# Reading a Nanobody Interface on a Strand Surface of a DUF7662 Domain

A strand surface that is greasy in the middle and charged at its edges asks two things of a binder at once. The middle needs nonpolar side chains that can shelter it from water, while the rim needs charged or polar partners, since a buried charge left unpaired is costly. Here most of the rim charges are positive, so acidic groups on the binder are natural partners. The difficulty is to satisfy both demands without crowding either.

The target is a DUF7662 domain-containing protein from Chloroflexota, and the binder is a nanobody. Every structure and every effect described below was computed, the effects being judged from how a prediction model rated the interface, and nothing was measured in a laboratory. Numbering is sequential along each chain.

Target sequence: MLMAKYRPLAKFLEDSARTEGTVILSFAQIEDVTGTALPASARAYRSWWGNDSYHVQAVAWRAAGWRVFKVDMGRQVVTFIRAS

Starting nanobody sequence: QVQLQESGGGLVQAGGSLRLSCAASGRTDNTELMAWFRQTPGKEREFVAAIDRSGTITLYADSVKGRLTISRGNAKNTVSLQMNVLKPDDTAVYYCAAITLYGLIQKNYWGQGTQVTVSS

A model of the two together, with the target as the first chain:
């Protein structure tokens, strides 16, 4: 049921795929896109941003054809790459 | 502000190996990652592999996992793509890319490309 929370992010990435192969978003920009705060675990653990199908947020960006390449916890930015 | 030069392309038989290299020059201090993309005529560029500044974080397209390896080269601001067990489907122009971030402003830089041709 948490997949709906991240559907706006998936939509944003789908729309970006028309013009971009790489998208870098801050945590704040992701919260603006989803309309809700990131969970504490997203701010505490790099593993939250992993591409495993175990993570409902990862199911969303993977279904859009994107993968997280890197998260910079200090700068609070995430790099997505269009992988498919 | 960033200039990229690919080298190492050529003609190789199926099952063979090739090593591509890419050197970045200019204002490279805000480079977040370097990557390889490839393109065949009539198709969009497709992602191949990416590596971060430190060389410890990599990502590969599913179609190349286990056959292609991206690494940082010996020279500063250089990346390499080791290409093994090459297939005719790997025939493409290979482009090096550098992605920079200044604040939240992202910029993408591309090389001119190097042709890889895999004969059967």
């Amino acid at each position: 049921m948490l997949m709906a929370k991240y559907r706006p992010l998936a939509k944003f990435l789908e729309d970006s795929a028309r013009t971009e192969g790489t998208v870098i978003l801050s945590f704040a920009q992701i919260e603006d896109v989803t309309g809700t705060a990131l969970p504490a675990s997203a701010r505490a653990y790099r593993s939250w941003w992993g591409n495993d199908s175990y993570h409902v947020q990862a199911v969303a960006w993977r279904a859009a054809g994107w993968r997280v390449f890197k998260v910079d916890m200090g700068r609070q930015v995430v790099t997505f790459i269009r992988a498919s | 502000q960033v200039q990229l030069q690919e080298s190492g392309g050529g003609l190789v038989q199926a099952g063979g190996s090739l090593r591509l290299s890419c050197a970045a020059s200019g204002r490279t201090d805000n480079t977040e990652l370097m990557a390889w993309f490839r393109q065949t005529p009539g198709k969009e560029r497709e992602f191949v592999a990416a590596i971060d500044r430190s060389g410890t974080i990599t990502l590969y397209a599913d179609s190349v996992k286990g056959r292609l390896t991206i690494s940082r080269g010996n020279a500063k601001n250089t990346v390499s793509l080791q290409m093994n067990v090459l297939k005719p489907d790997d025939t493409a122009v290979y482009y090096c890319a550098a992605i920079t971030l200044y604040g939240l402003i992202q910029k993408n830089y591309w090389g001119q490309g190097t042709q890889v041709t895999v004969s059967s």

In the starting model, the nanobody's Leu33, Ala50, Ile57 and Leu59 gathered around the target's Phe69, with Leu101 against the target's Ile24. Around them, the binder's Glu32, Glu44 and Asp52 formed salt bridges with the target's Arg75, Arg82 and Lys70. Gln106 hydrogen-bonded to the target's backbone at Thr22 and Ile24, and Asn108 to the target's Glu20. Each round changed one or two residues of the working design, the best version so far.

## 1. N30H and K107S

This round paired N30H, in CDR1, with K107S, in CDR3. Predicted affinity rose, and both mutations entered the working design. Neither Asn30 nor Lys107 had a steady contact with the target, and neither His30 nor Ser107 gained one. The contacts therefore do not explain the improvement, and the pair cannot be separated.

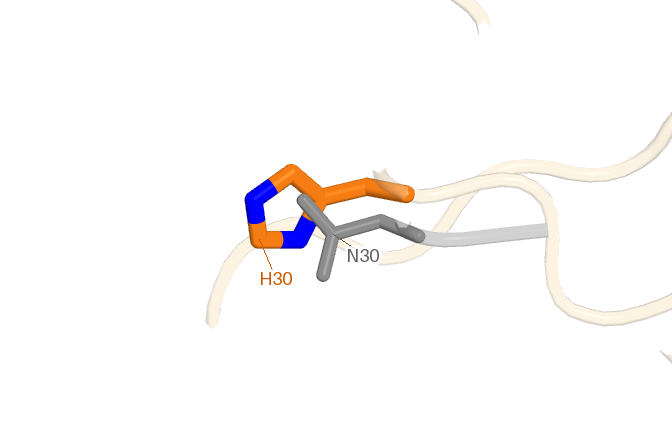
Close-up of N30H, with the old side chain in gray and the new one in orange; no target residue, which would be blue, lies close enough to be drawn. These views use one predicted model apiece and draw its polar contacts as dashes; the text goes by what most predictions agree on, which may be fewer bonds.

## 2. E32N and L104F

The next pair was E32N in CDR1 and L104F in CDR3. Predicted affinity fell steeply, so the working design was unchanged. Glu32 had paired with the target's Arg75, and Leu104 had rested against the target's Ser26. With both replaced, the model no longer placed the nanobody reliably, so no new contacts can be read. Asparagine has no charge to offer Arg75, which probably hurt, but the larger Phe104 may share the blame.

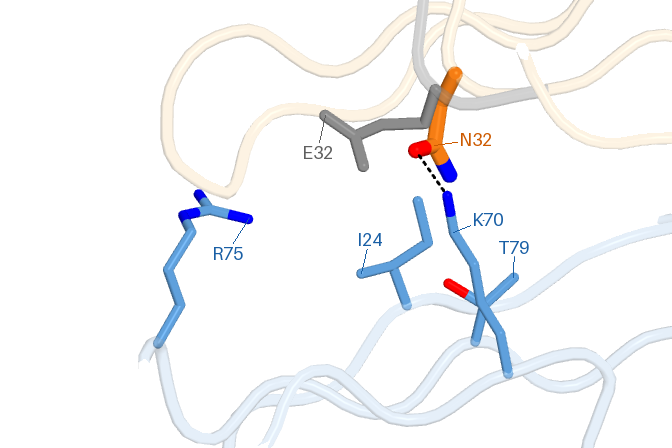
Close-up of E32N near the target's Ile24, Lys70, Arg75 and Thr79.

## 3. A50Y and I57E

Two CDR2 positions changed together here: A50Y and I57E. The result was a large decrease in predicted affinity, and the working design kept Ala50 and Ile57. Both had touched the target's Phe69, and Ile57 had also lain along the target's Lys70. The model lost its confident placement of the binder. Tyrosine is far bulkier than alanine, and glutamate puts a charge where a nonpolar group had met an aromatic ring; either could plausibly have done the damage.

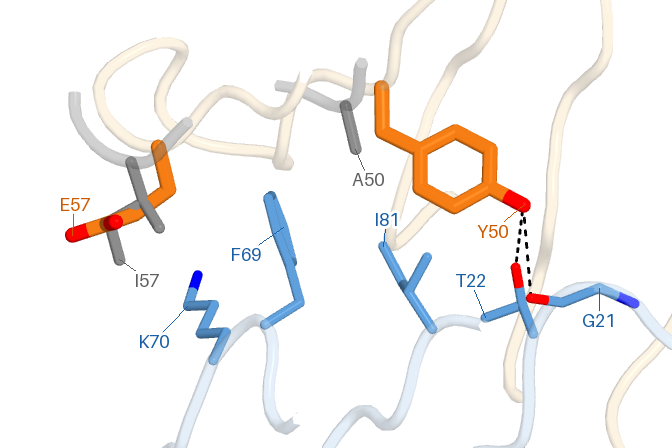
Close-up of A50Y and I57E near the target's Gly21, Thr22, Phe69, Lys70 and Ile81.

## 4. I57T and Y102P

I57T, in CDR2, was tried with Y102P, in CDR3. Predicted affinity was essentially level with that of the working design, which stayed as it was. Thr57 still touched the target's Phe69 but gave up the contact with Lys70. Tyr102 had no steady contact with the target, and Pro102 had none either. A level result for a pair can hide two opposing effects, so it says little about either mutation alone.

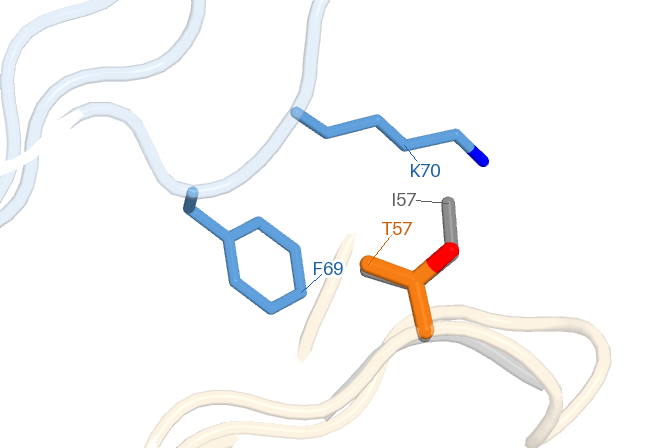
Close-up of I57T beside the target's Phe69 and Lys70.

## 5. I99S and N108K

In CDR3, I99S was combined with N108K. Predicted affinity dropped by a large margin, and neither mutation was kept. Ile99 had made a nonpolar contact with the target's Thr22, while Asn108 had hydrogen-bonded to the target's Glu20. Afterward the interface was no longer modelled with confidence. Lysine's charge is opposite to that of Glu20, so charge alone does not account for the loss; replacing a nonpolar isoleucine with a small polar serine may have contributed.

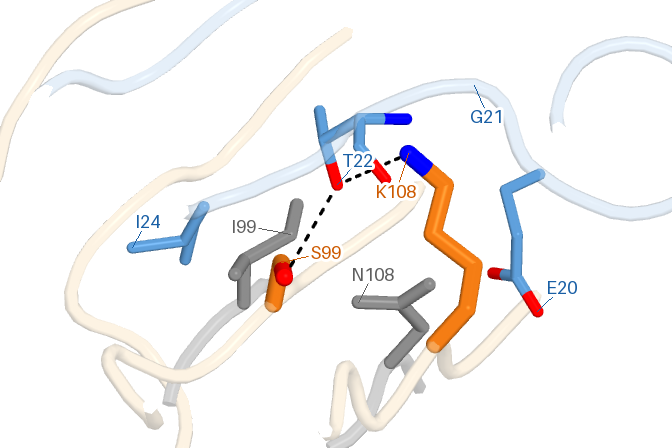
Close-up of I99S and N108K near the target's Glu20, Gly21, Thr22 and Ile24.

## 6. A50K

A single mutation, A50K, returned to CDR2. It brought a steep fall in predicted affinity, and Ala50 remained in the working design. That alanine sat against the target's Phe69, and with lysine in its place the predicted arrangement became unreliable. The likely reason is that a long, charged side chain does not suit a space filled by a small nonpolar one. Because nothing else changed, this loss belongs to position 50.

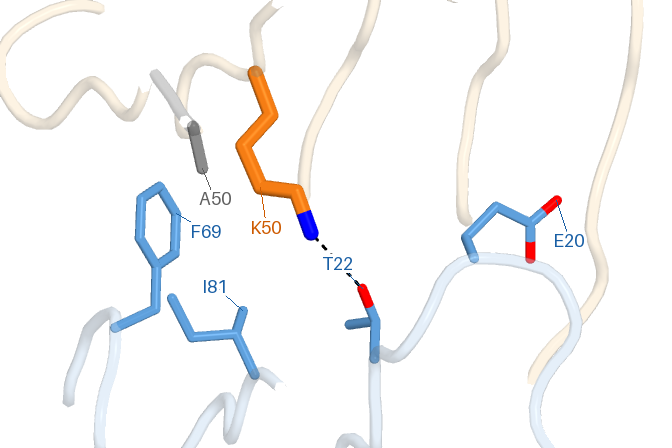
Close-up of A50K near the target's Glu20, Thr22, Phe69 and Ile81.

## 7. I57L and T58R

Neighboring CDR2 residues changed in this round, through I57L and T58R. Predicted affinity decreased, though without the collapse seen in some earlier rounds, and the working design stood. Leu57 kept the contacts that Ile57 had made with the target's Phe69 and Lys70, and residue 58 met Phe69 only marginally before and after. What disappeared was the salt bridge between the binder's Asp52 and the target's Lys70. The new arginine may have disturbed that pairing, since its positive charge could compete for Asp52, but the two mutations were not tested apart.

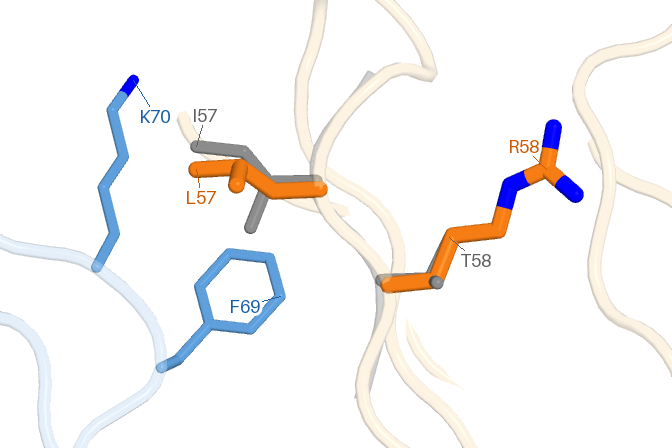
Close-up of I57L and T58R beside the target's Phe69 and Lys70.

## 8. D52I and I57Y

D52I and I57Y, both in CDR2, came next. Predicted affinity was far lower, so both original residues stayed. Asp52 had done double duty, touching the target's Phe69 and forming a salt bridge with its Lys70; Ile57 had met the same two residues. No dependable interface remained in the model. Isoleucine cannot pair with a lysine's charge, a probable part of the loss, although Tyr57 may also have contributed.

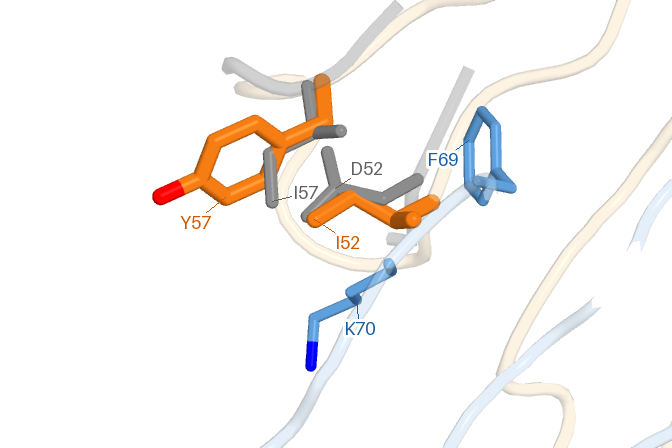
Close-up of D52I and I57Y beside the target's Phe69 and Lys70.

## 9. I57T

Now I57T was made without a partner. Predicted affinity increased, and Thr57 joined the working design. As in the earlier pairing with Y102P, threonine held on to the target's Phe69 and let go of Lys70. The gain came despite a shorter list of contacts, so the contacts do not explain it. They do show that a smaller, more polar side chain can still meet the aromatic ring.

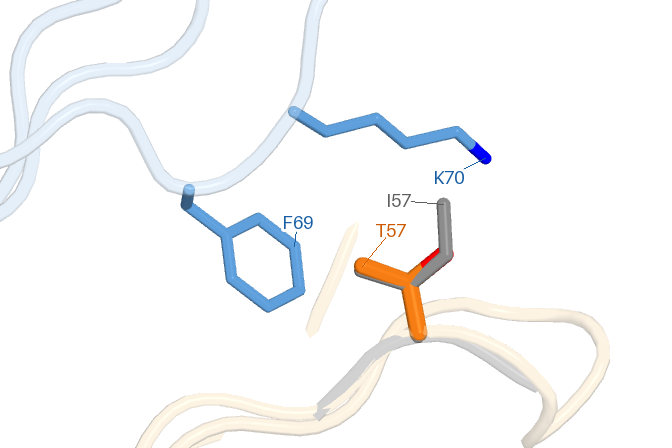
Close-up of I57T alone, beside the target's Phe69 and Lys70.

## 10. T57F

The same position then received T57F. Predicted affinity went down, and Thr57 was retained. Phe57 touched both the target's Phe69 and its Lys70, and the binder's Asp52 gained a closer contact with Lys70 as well. More contact did not mean a better prediction. The bulk of phenylalanine may have carried a cost that the contacts do not show.

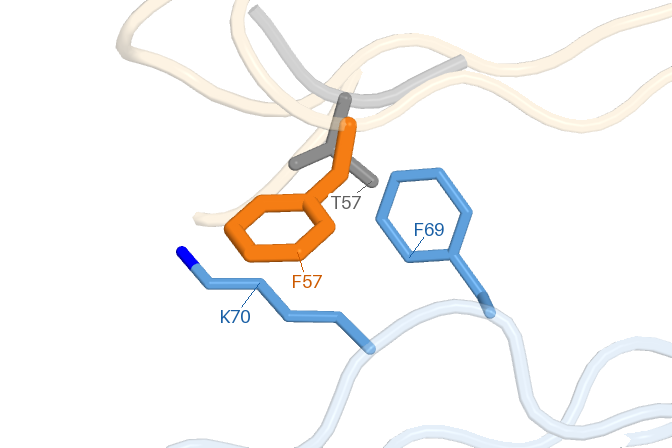
Close-up of T57F beside the target's Phe69 and Lys70.

## 11. L101Q

L101Q altered the CDR3 residue that faces the target's Ile24. The predicted affinity fell sharply, and Leu101 stayed. Gln101 still touched Ile24, but elsewhere the binder's Leu59 lost its contact with the target's Ile81. Glutamine is similar in size to leucine but polar, so it was probably a poorer match for a nonpolar neighbor. This was a single mutation, so the loss can be assigned to it.

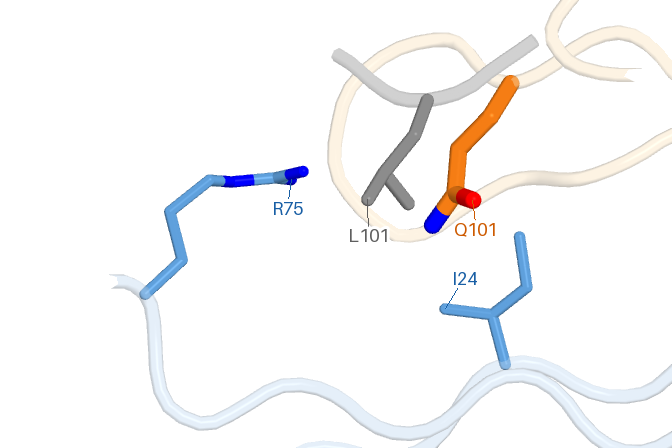
Close-up of L101Q near the target's Ile24 and Arg75.

## 12. L104V

L104V trimmed a CDR3 side chain slightly. Predicted affinity declined, and the working design kept Leu104. The leucine had rested against the target's Ser26, whereas Val104 had no steady contact with the target. The shorter side chain probably fell short of its neighbor.

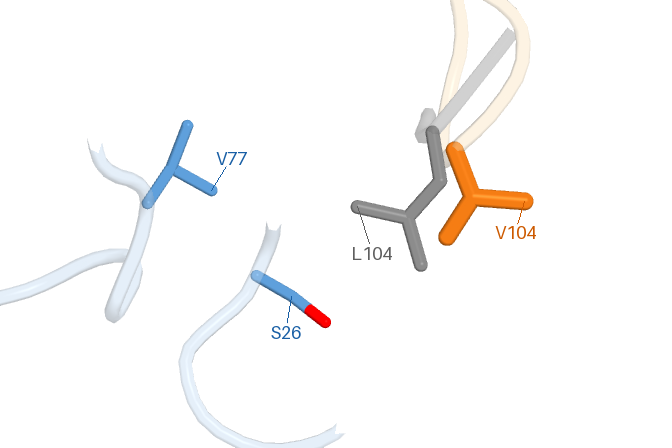
Close-up of L104V near the target's Ser26 and Val77.

## 13. T57I and G103R

T57I restored isoleucine in CDR2, while G103R placed an arginine in CDR3. Together they raised predicted affinity, and both were carried forward. Ile57 regained the target's Lys70 while keeping Phe69. Residue 103 had no steady target contact as glycine or as arginine. Since I57T alone had earlier been favorable, the return of isoleucine is not an obvious cause; G103R may have helped, or changed which residue suits position 57, but no round separated them.

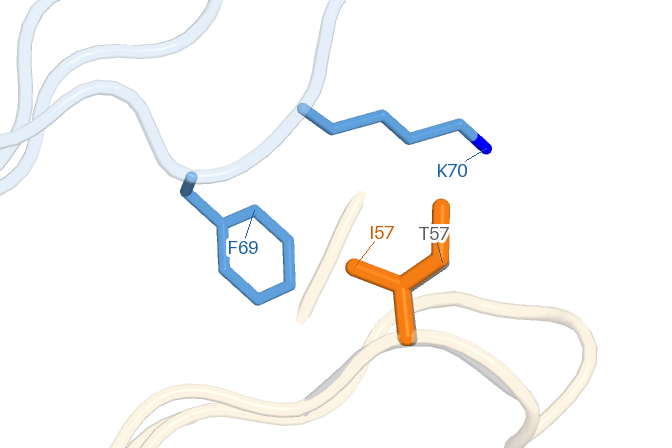
Close-up of T57I beside the target's Phe69 and Lys70.

## 14. I57R and L101A

I57R was joined by L101A, changing CDR2 and CDR3 at once. Predicted affinity suffered a large decrease, and the working design was left alone. Ile57 had contacted the target's Phe69 and Lys70, and Leu101 had covered its Ile24 and Val77. The modelled placement was no longer trustworthy. Arginine brings a positive charge toward Lys70, and alanine offers much less nonpolar surface than leucine; both changes are plausible causes.

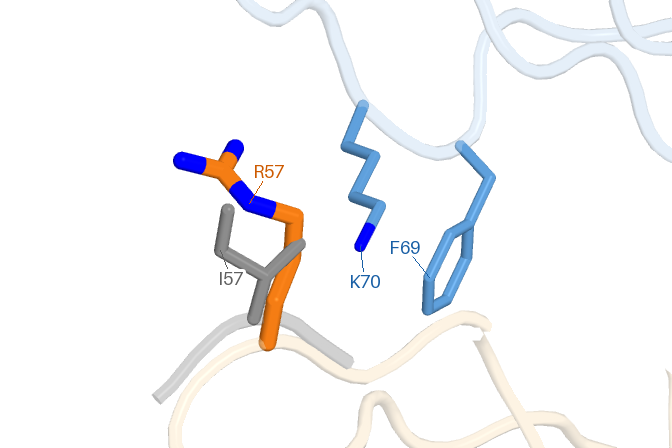
Close-up of I57R beside the target's Phe69 and Lys70.

## 15. A50M and I57V

Both mutations in this round, A50M and I57V, kept the side chains nonpolar. Even so, predicted affinity was much reduced, and neither was accepted. Ala50 had touched the target's Phe69, and Ile57 had met Phe69 and Lys70, but no reliable set of contacts replaced these. Methionine's greater length is the likelier problem, given that valine differs little from isoleucine, though the pair leaves this open.

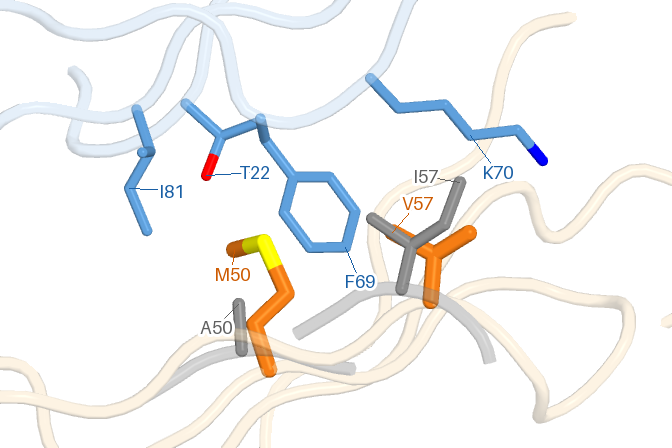
Close-up of A50M and I57V near the target's Thr22, Phe69, Lys70 and Ile81.

## 16. D52Q

D52Q tested the CDR2 acid by itself. Predicted affinity decreased greatly, and Asp52 was kept. It had touched the target's Phe69 and paired with Lys70; with Gln52, the model gave no firm interface. Glutamine is polar but uncharged, so the loss of the negative charge is a reasonable explanation, and it also fits the earlier failure of the pair containing D52I.

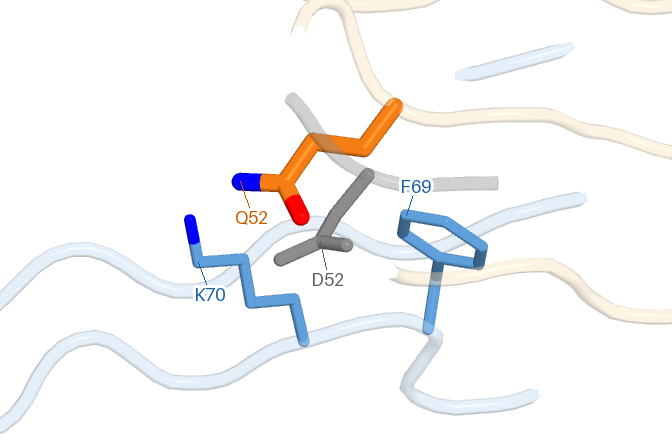
Close-up of D52Q beside the target's Phe69 and Lys70.

## The resulting design

The best design overall was the one reached with T57I and G103R. It differs from the start by N30H, G103R and K107S, and its predicted affinity is far higher.

Final nanobody sequence: QVQLQESGGGLVQAGGSLRLSCAASGRTDHTELMAWFRQTPGKEREFVAAIDRSGTITLYADSVKGRLTISRGNAKNTVSLQMNVLKPDDTAVYYCAAITLYRLIQSNYWGQGTQVTVSS

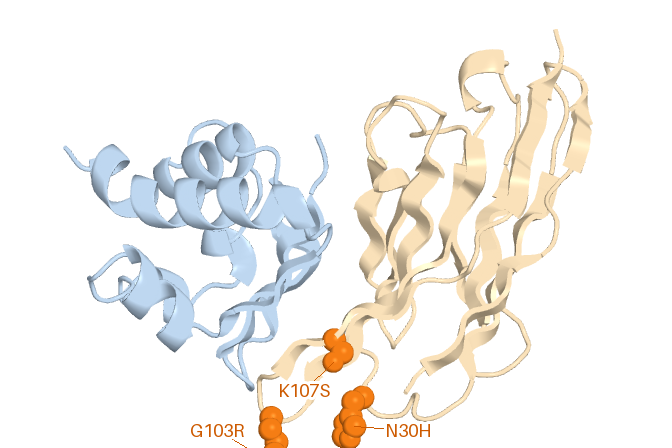
The whole final complex, with the target in pale blue, the nanobody in pale orange and the side chains that differ from the start as orange spheres.

## What this target wants from a binder

The predictions favor a compact nonpolar center with acids at its edge. Against the target's Phe69, position 50 should stay small: lysine failed alone, and tyrosine and methionine failed in pairs. Position 57 is subtler. Isoleucine and threonine both appeared in favorable designs, phenylalanine alone was worse, and the other replacements lost ground only alongside second mutations.

Position 52 calls for an acid to meet the target's Lys70, as the uncharged glutamine showed. Glu32 probably plays a similar role toward Arg75, but it was changed only with a partner. In CDR3, leucine is favored at 101, against the target's Ile24 and Val77, and at 104, where even valine was worse. Ile99 and Asn108 look worth keeping, though they were replaced only together. Leu59, Gln106, Glu44 and Phe47 also make contacts in the final model, but they were never varied.

What to avoid, then, is bulk at position 50, loss of charge at 52 and polarity at 101. Finally, the favorable changes at positions 30, 103 and 107 made no steady target contact. Residues outside the interface can matter to the prediction, for reasons the contacts do not reveal.